The target is a MoaD/ThiS family protein from Arcanobacterium.

Target sequence: MNIKIRYFASAAAAAGITEDTYALAENSTIATLIDAITTKHASLPNGSDLVRILGFSSFLLDGRHASSETIIPAGSVSIDVLPPFAGG

Starting antibody Fv, with heavy chain (HC) and light chain (LC) each numbered sequentially: VH: EVQLLESGGGLVQPGGSLRLSCAASGFTFSDSAMSWVRQAPGKGLEWVSAIDSILDSTYYADSVKGRFTISRDNSKNTLYLQMNSLRAEDTAVYYCAKETVLFSDDDFWGQGTLVTVSS VL: DIQMTQSPSSLSASVGDRVTITCRASQSVLIALNWYQQKPGKAPKLLIYAADNLPSGVPSRFSGSGSGTDFTLTISSLQPEDFATYYCQQIFRVPLTFGQGTKVEIK

This is the structural model for those sequences.
């Protein structure tokens, strides 16, 4: 399934992009998505900063709170990554 | 029990300086983003400054940028606000607050400390 | 900067009335919106977090709703202890701006 991600504020700065897309297996969780992001950015600039920011960020699944254990439903298209507050 | 205790307020002339302190206890200070919020007499709340715990980045309202400096000492569990070039418009009660993550119901404010800037 | 506009600036109501206060952001803050209650001489107290979540210990007559730019705080049956000033604050992007406040007076 294809998952669209929007990064905000310091997460966008560390990711170097404001949007991205991930392909994950059915029944993947937010934790699975975080692992995929970590893997992709492991060799990219600021990847370690992004990983730290993700650990303190809130995640919205189609505009509603999602925990790391939340299963991403089939047909979901949007996940927002919100650091504790946006630094700009 | 979480406590935030501000100190360092007082009367100062325009152009003067003050340093506010906020002593924190009852939570992991080094993991927490912290802020200063002020309230002029009879007025609303105004966010002044924050410091994050991730990259130690600092942020300021335009009204204080270049004059105020937020800092923290994690070994003393203390937040600071250095206020320079004070103006009459800076007269307010200054609150220290622990910033919450979006989905946290933690709500910790100090009692406030009064800063009066007057000739 | 994101401006937060509260309406009304003040109101008077009787005990038992339903009270509605609105907060409008100049741009989307998603659900990153808190409501605070402040009584004279006291620090603000968190009343609603993340637009519609009620903290433990806050009476159930308080509720929040909205997302994006338009948010509402509702008191379903106003009590004498509810006279206070209410503030919204967006926590989406620095500066973490407050609304100008809504003063609620009991008739």
């Amino acid at each position: 399934m294809n998952i669209k991600i929007r990064y905000f504020a310091s997460a966008a700065a560390a990711a170097g992009i404001t949007e991205d897309t991930y392909a994950l297996a059915e029944n993947s969780t937010i934790a699975t998505l975080i692992d995929a992001i970590t893997t992709k950015h492991a060799s990219l600039p600021n990847g370690s900063d992004l990983v730290r920011i993700l650990g303190f960020s809130s995640f919205l699944l189609d505009g509603r709170h999602a925990s790391s254990e939340t299963i991403i439903p089939a047909g979901s298209v949007s996940i927002d990554v919100l650091p504790p507050f946006a630094g700009g | 029990e979480v406590q935030l205790l501000e100190s360092g307020g007082g009367l100062v002339q325009p152009g003067g300086s003050l340093r506010l302190s906020c002593a924190a206890s009852g939570f992991t200070f080094s993991d927490s983003a912290m802020s200063w919020v002020r309230q002029a007499p009879g007025k609303g709340l105004e966010w002044v400054s924050a410091i994050d715990s991730i990259l130690d980045s600092t942020y300021y309202a335009d009204s204080v940028k270049g004059r105020f400096t937020i800092s923290r000492d994690n070994s003393k569990n203390t937040l600071y606000l250095q206020m320079n070039s004070l103006r009459a418009e800076d007269t307010a009660v200054y609150y220290c607050a622990k910033e919450t993550v979006l989905f946290s119901d933690d709500d910790f404010w100090g009692q406030g400390t009064l800063v009066t800037v007057s000739s | 900067d994101i401006q937060m506009t509260q309406s009304p600036s003040s109101l008077s109501a009787s005990v038992g009335d339903r009270v509605t206060i609105t907060c409008r952001a100049s741009q989307s803050v998603l659900i990153a919106l808190n409501w605070y209650q402040q009584k004279p001489g006291k620090a603000p107290k968190l009343l609603i977090y993340a637009a519609d979540n009620l903290p433990s210990g806050v009476p159930s007559r308080f509720s929040g709703s909205g997302s994006g730019t338009d948010f509402t705080l509702t008191i379903s049956s106003l009590q004498p202890e509810d006279f206070a000033t209410y503030y919204c604050q967006q926590i989406f992007r620095v500066p973490l701006t407050f609304g100008q406040g809504t003063k609620v007076e009991i008739k």

Nothing here was measured: all structures and effects on binding are computed predictions.

## Variant 1

Under HC S53N + HC L55Y + LC F92W + LC R93K, predicted affinity moves upward. In CDR-H2, HC Y55 hydrogen-bonds to target D49, which leucine only grazed, and HC N53 gains a backbone hydrogen bond to target R52. In CDR-L3, LC W92 keeps phenylalanine's contacts with target F8 and L82 while spreading its larger ring over target A86 and G87. LC K93 shifts from target A86 to G87. No mutation can be credited alone, and all four enter the parent sequence.

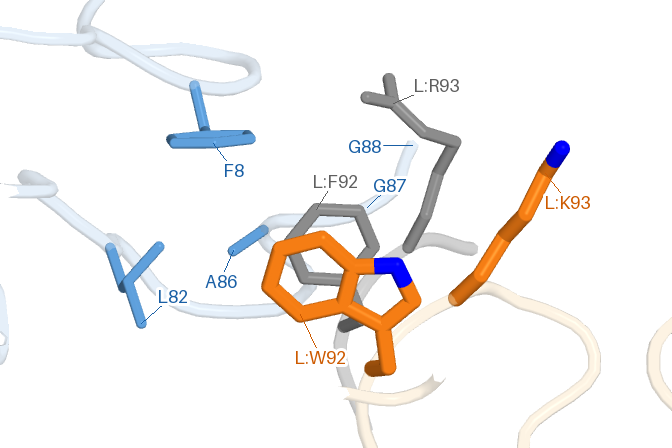
LC F92W + LC R93K near target F8, L82 and A86–G88, with old side chains gray, new ones orange and target residues blue. These views use one predicted model apiece and draw its polar contacts as dashes; the text follows the consensus of the predictions, so the two can differ.

## Variant 2

With HC Y55L + LC K93N, predicted target engagement falls below that of the parent sequence. Leucine has no hydroxyl to offer target D49, and the contact disappears. LC N93 adds a hydrogen bond to the backbone of target G88, apparently too little to compensate. Neither mutation is kept.

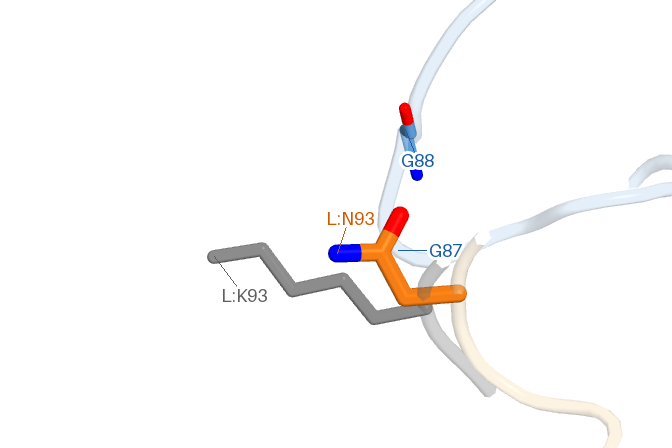
LC K93N beside target G87 and G88.

## Variant 3

If HC A33I + LC I31V is introduced, the target is predicted to find the binder a tighter partner. In CDR-H1, alanine touched only target F85, whereas isoleucine also reaches target P84. Extra hydrocarbon against these nonpolar rings plausibly outweighs the contact with target L60 that LC V31 gives up. Both mutations join the parent sequence.

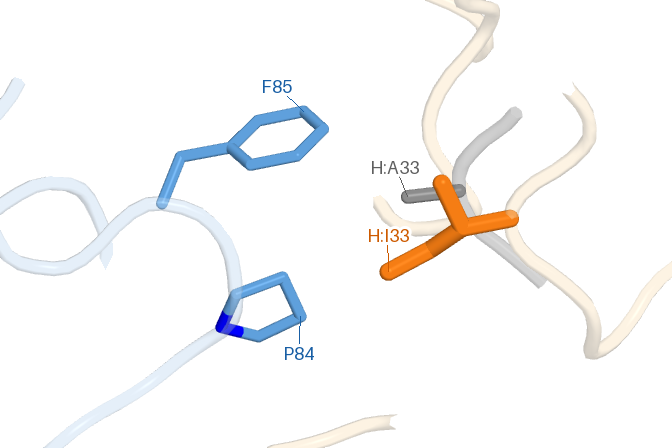
HC A33I beside target P84 and F85.

## Variant 4

When you put HC Y59K + HC L102H into the binder, predicted affinity falls. In CDR-H3, HC H102 adds contacts with target F56 and S57, including a hydrogen bond. However, HC K59 only brushes target F85, where tyrosine packed, and HC I33 loses that ring too. New contacts in one place need not repay losses in another. The parent sequence stands.

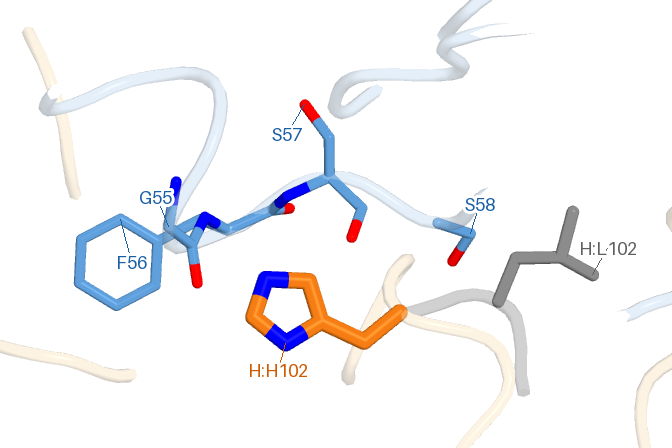
HC L102H near target G55–S58, with the old binder laid onto the new pose.

## Variant 5

With HC I54F + HC Y59R + HC L102F + LC K93G, predicted binding deteriorates sharply. Isoleucine at HC 54 lay against I53 and F56 in the target's helical region, with a backbone hydrogen bond to target R52. Phenylalanine loses that bond and target F56, suggesting a poor fit. LC G93 largely releases target G87 and G88. HC R59 still meets target F85 and HC F102 gains packing, but the set is dropped.

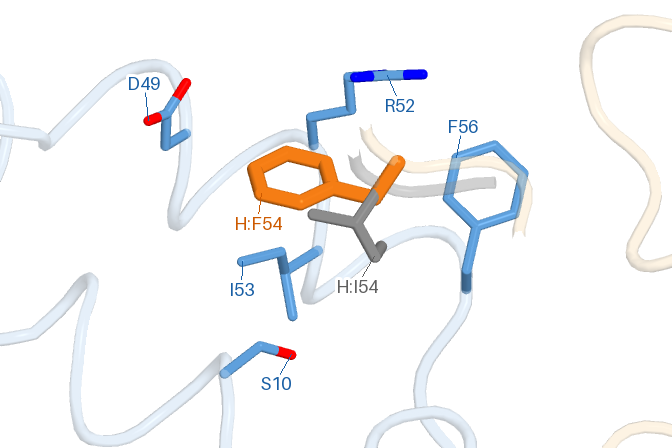
HC I54F among target S10, D49, R52, I53 and F56.

## Variant 6

Under HC I54Q + LC W92R, predicted affinity moves steeply downward. No reliable pose emerges, so the new contacts are unknown. Both mutations put polar groups where hydrophobic side chains met hydrophobic target surface, a plausible but unconfirmed cause. Neither is kept.

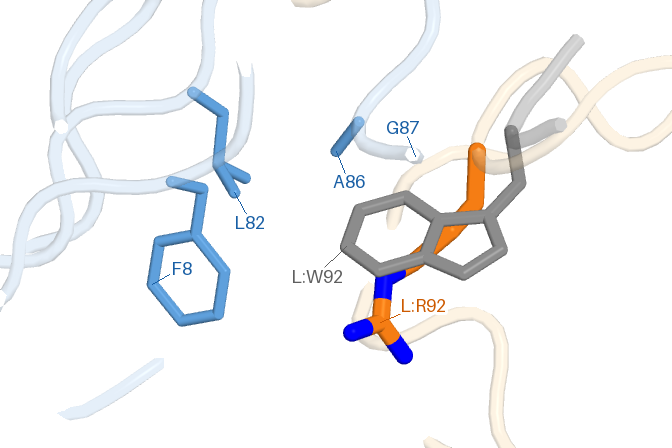
LC W92R with target F8, L82, A86 and G87.

## Variant 7

The predicted effect of HC N53W + HC F103R is a large drop in target engagement. HC F103, in CDR-H3, rested on target S58, L60 and H65. Arginine instead lies along target G55–S58, and the pose shifts. HC W53 packs on target R52 and F56, but neighboring HC I54 loses its hold on both. Even with a new salt bridge from HC D31 to target R52, the variant is discarded.

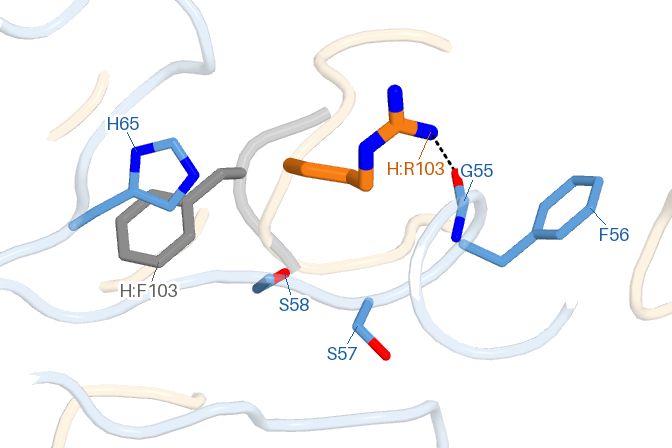
HC F103R with target G55–S58 and H65, the old binder laid onto the new pose.

## Variant 8

If HC N53S + HC T100N + LC V29I + LC K93E is introduced, the binder is expected to be a looser partner. HC S53 keeps the backbone bond to target R52 but loses asparagine's packing on target F56. LC E93 preserves lysine's contacts despite the reversed charge, and the other two positions make no lasting contact before or after. The contacts explain this result only weakly. The parent sequence stays.

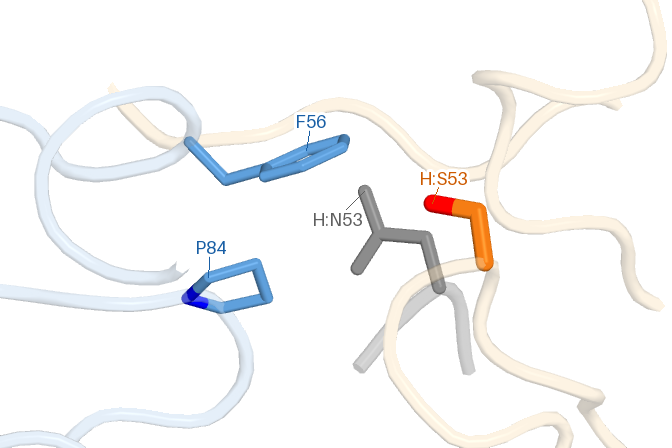
HC N53S near target F56 and P84.

## Variant 9

When you put in HC I54W + HC F103Y, predicted affinity declines. HC W54 retains target I53 and the backbone bond to target R52, but trades target F56 for S10. HC Y103 keeps target L60 and H65 while losing S58. Both sites may be sensitive to shape, even when the replacement is largely hydrophobic. Neither mutation is kept.

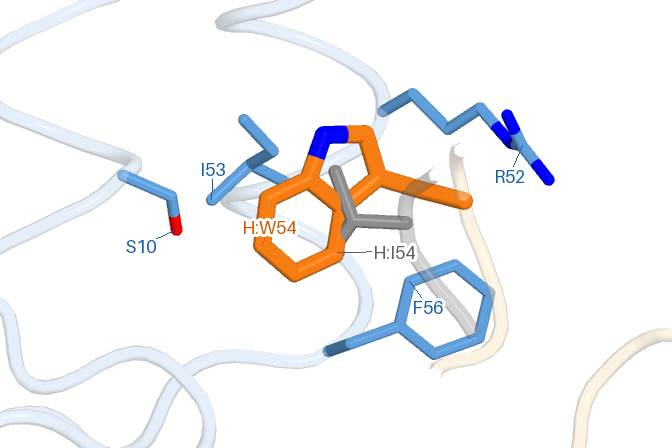
HC I54W among target S10, R52, I53 and F56.

## Variant 10

With HC I54K + HC L102F, predicted binding is much weaker than for the parent sequence. HC K54 leaves target I53 and F56 and lies against target R52, an unpromising pairing of like charges. Its neighbors HC N53 and HC Y55 lose their hydrogen bonds, and HC F102 only grazes target S58, where leucine made a backbone bond. Both mutations are dropped.

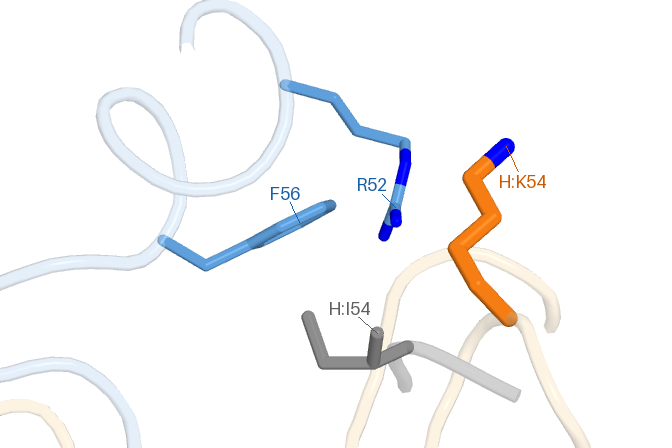
HC I54K near target R52 and F56, with the old binder laid onto the new pose.

## Variant 11

Under HC T100D + HC V101Q, predicted affinity moves upward. In CDR-H3, valine merely brushed target F56, whereas glutamine's longer, polar side chain hydrogen-bonds to target S58. HC D100 makes only a glancing contact with target F56. Elsewhere, HC A50 and HC D52 regain target F85 and HC I54 regains target P84, though some backbone bonds lapse. The new bond and restored packing may both contribute, and the pair enters the parent sequence.

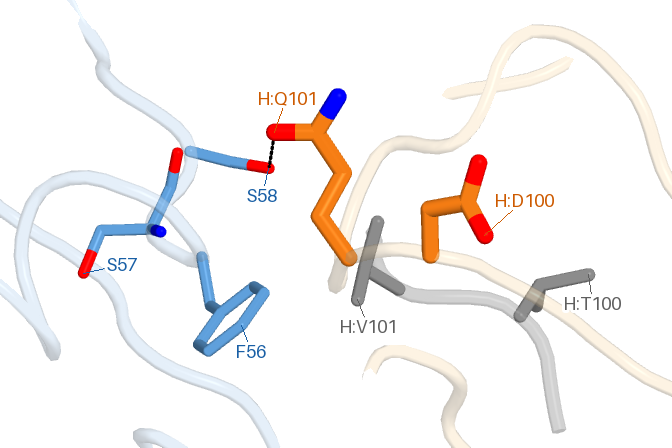
HC T100D + HC V101Q near target F56, S57 and S58.

## Variant 12

With LC L30S + LC W92F, predicted target engagement is reduced. LC F92 still meets target A86 and G87 but no longer covers target F8 and L82, while LC 30 stays marginal. Phenylalanine did reach those strand residues in the starting design, so its fit probably depends on its neighbors. The parent sequence is unchanged.

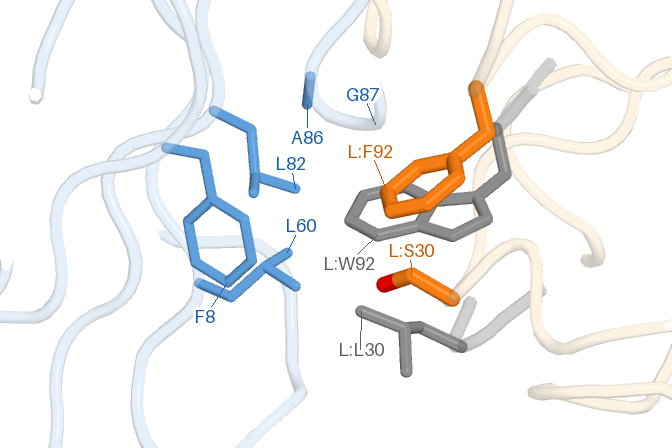
LC L30S + LC W92F near target F8, L60, L82, A86 and G87.

## Variant 13

If HC D100E + HC F103I + LC L30V + LC W92M is introduced, the binder is predicted to be a far looser partner. HC I103 loses target L60 and L82, and LC M92 keeps only a backbone bond to target G87. The other two positions remain peripheral. Hydrophobicity alone seems insufficient where broad rings covered the target's strands. None is kept.

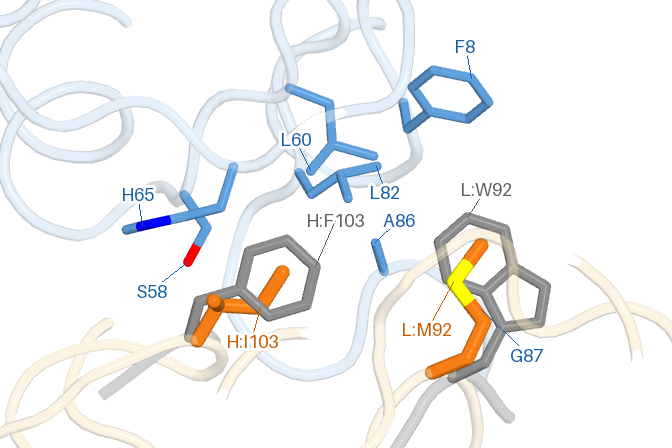
HC F103I + LC W92M with target F8, S58, L60, H65, L82, A86 and G87.

## Variant 14

When you put in HC F103R + LC L96F, predicted affinity falls steeply. HC R103 makes no lasting contact, giving up target S58, L60, H65 and L82. LC F96 packs on target F85 as leucine did, so the arginine is the likelier cause. Both are discarded.

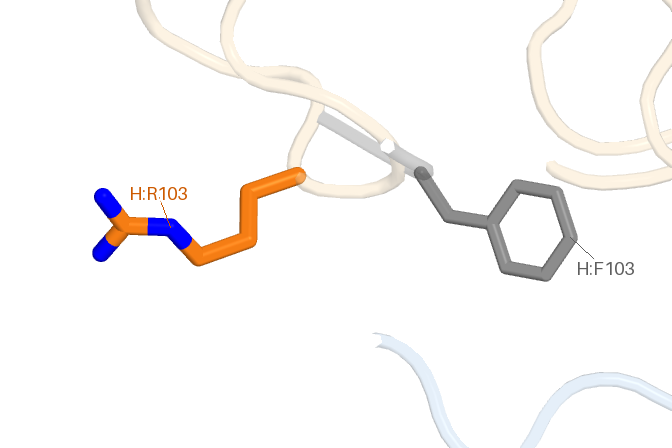
HC F103R, with the old binder laid onto the new pose and no target residue close enough to draw.

## Variant 15

With HC I54V + LC L96K, predicted binding deteriorates sharply. Only one carbon smaller, HC V54 keeps target I53 but loses target F56, P84 and the backbone bond to R52. LC K96 still meets target F85, though bringing a charge to that nonpolar ring may be costly. The parent sequence stands.

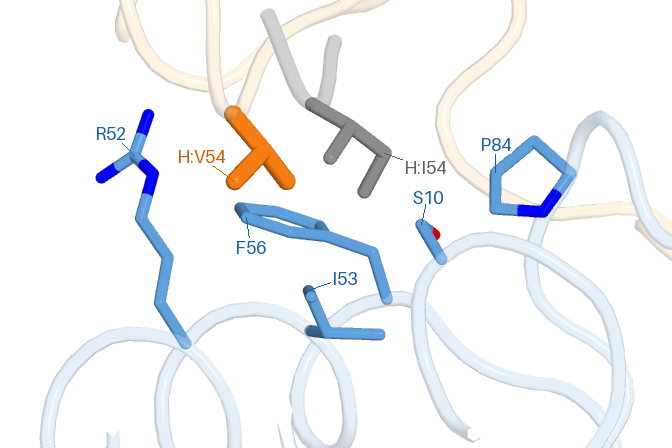
HC I54V among target S10, R52, I53, F56 and P84.

## Variant 16

Under HC Y55K + HC F103N + LC A50N + LC N53H, predicted affinity moves far downward. HC K55 could in principle pair with target D49, yet it loses tyrosine's contact and forms no other. Small, polar HC N103 likewise lets go of the target. Both CDR-L2 replacements still touch target H65, pointing to the HC losses as the likelier cause. The set is dropped.

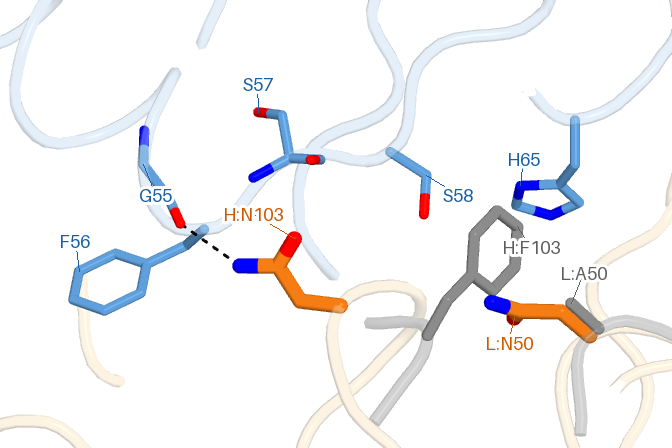
HC F103N + LC A50N with target G55–S58 and H65, the old binder laid onto the new pose.

## Variant 17

The predicted effect of HC D52W + LC L30K is greatly reduced target engagement. Aspartate sat against target F85, whereas tryptophan lies on target I53, F56 and P84, the surface HC I54 uses. Crowding may explain why HC I54 loses its backbone bond to target R52, and HC I33 and HC A50 lose target F85. LC 30 remains marginal. Neither mutation is kept.

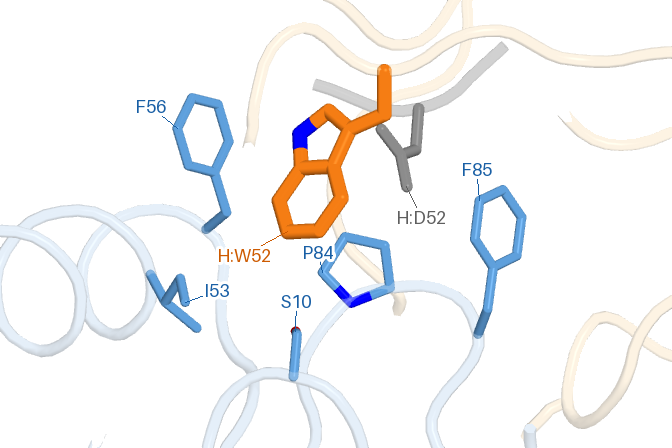
HC D52W among target S10, I53, F56, P84 and F85.

## Variant 18

If HC D31E + HC Y55P + LC V31I + LC D52I is introduced, the binder is expected to be a much looser partner. HC P55 forfeits the hydrogen bond to target D49 and may distort CDR-H2. HC E31 leaves target F56, and uncharged LC I52 cannot keep aspartate's salt bridge to target R64. LC I31 packs on target L60, apparently a small return. The variant is discarded.

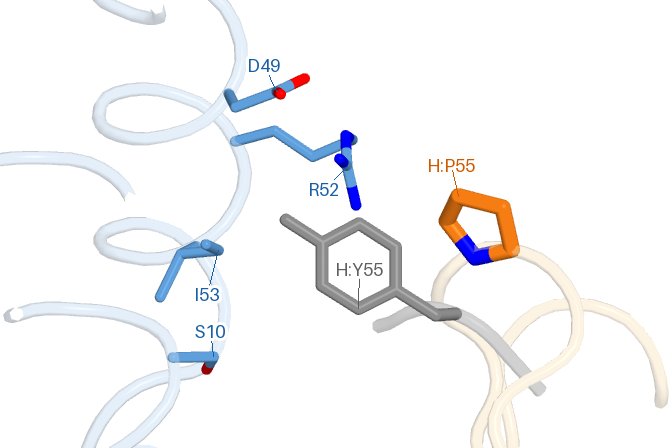
HC Y55P near target S10, D49, R52 and I53.

## What this target wants

The best design overall is variant 11, which carries HC A33I + HC S53N + HC L55Y + HC T100D + HC V101Q + LC I31V + LC F92W + LC R93K. It is predicted to bind far better than the starting design, with a confidently modelled interface.

Final sequence: VH: EVQLLESGGGLVQPGGSLRLSCAASGFTFSDSIMSWVRQAPGKGLEWVSAIDNIYDSTYYADSVKGRFTISRDNSKNTLYLQMNSLRAEDTAVYYCAKEDQLFSDDDFWGQGTLVTVSS VL: DIQMTQSPSSLSASVGDRVTITCRASQSVLVALNWYQQKPGKAPKLLIYAADNLPSGVPSRFSGSGSGTDFTLTISSLQPEDFATYYCQQIWKVPLTFGQGTKVEIK

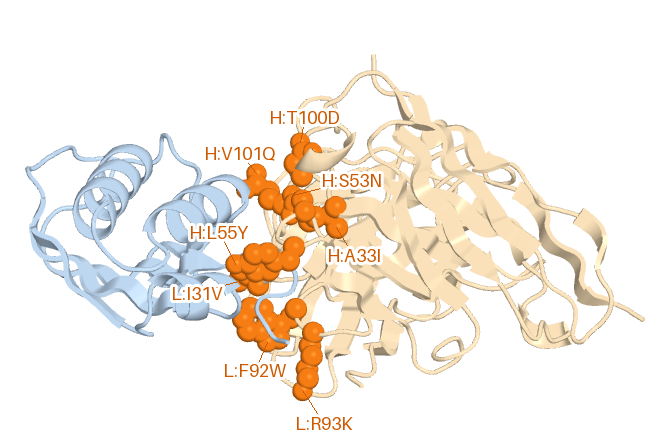
The whole final complex, with the target pale blue, the binder pale orange and side chains that differ from the start as orange spheres.

Every variant combines mutations, so preferences at single positions are inferences. The predictions favor closely fitted hydrophobic side chains at the core: isoleucine at HC 54 against target I53, F56 and P84, phenylalanine at HC 103 over target L60, H65 and L82, and tryptophan at LC 92 over target F8 and L82. They also favor keeping target F85 surrounded by HC I33, HC A50, HC D52, HC Y59, LC V94 and LC L96.

Around that core, the favored polar contacts are HC Y55 with target D49, HC Q101 with target S58, LC D52 with target R64, and the CDR-L3 backbone with the target's terminal glycines.

The predictions argue against charged or polar replacements in the core, resizing HC 54, swapping the HC 103 or LC 92 rings for aliphatic chains, adding bulk at HC 52, and giving up the tyrosine at HC 55. A new contact is rarely favored when it comes at the cost of this packing.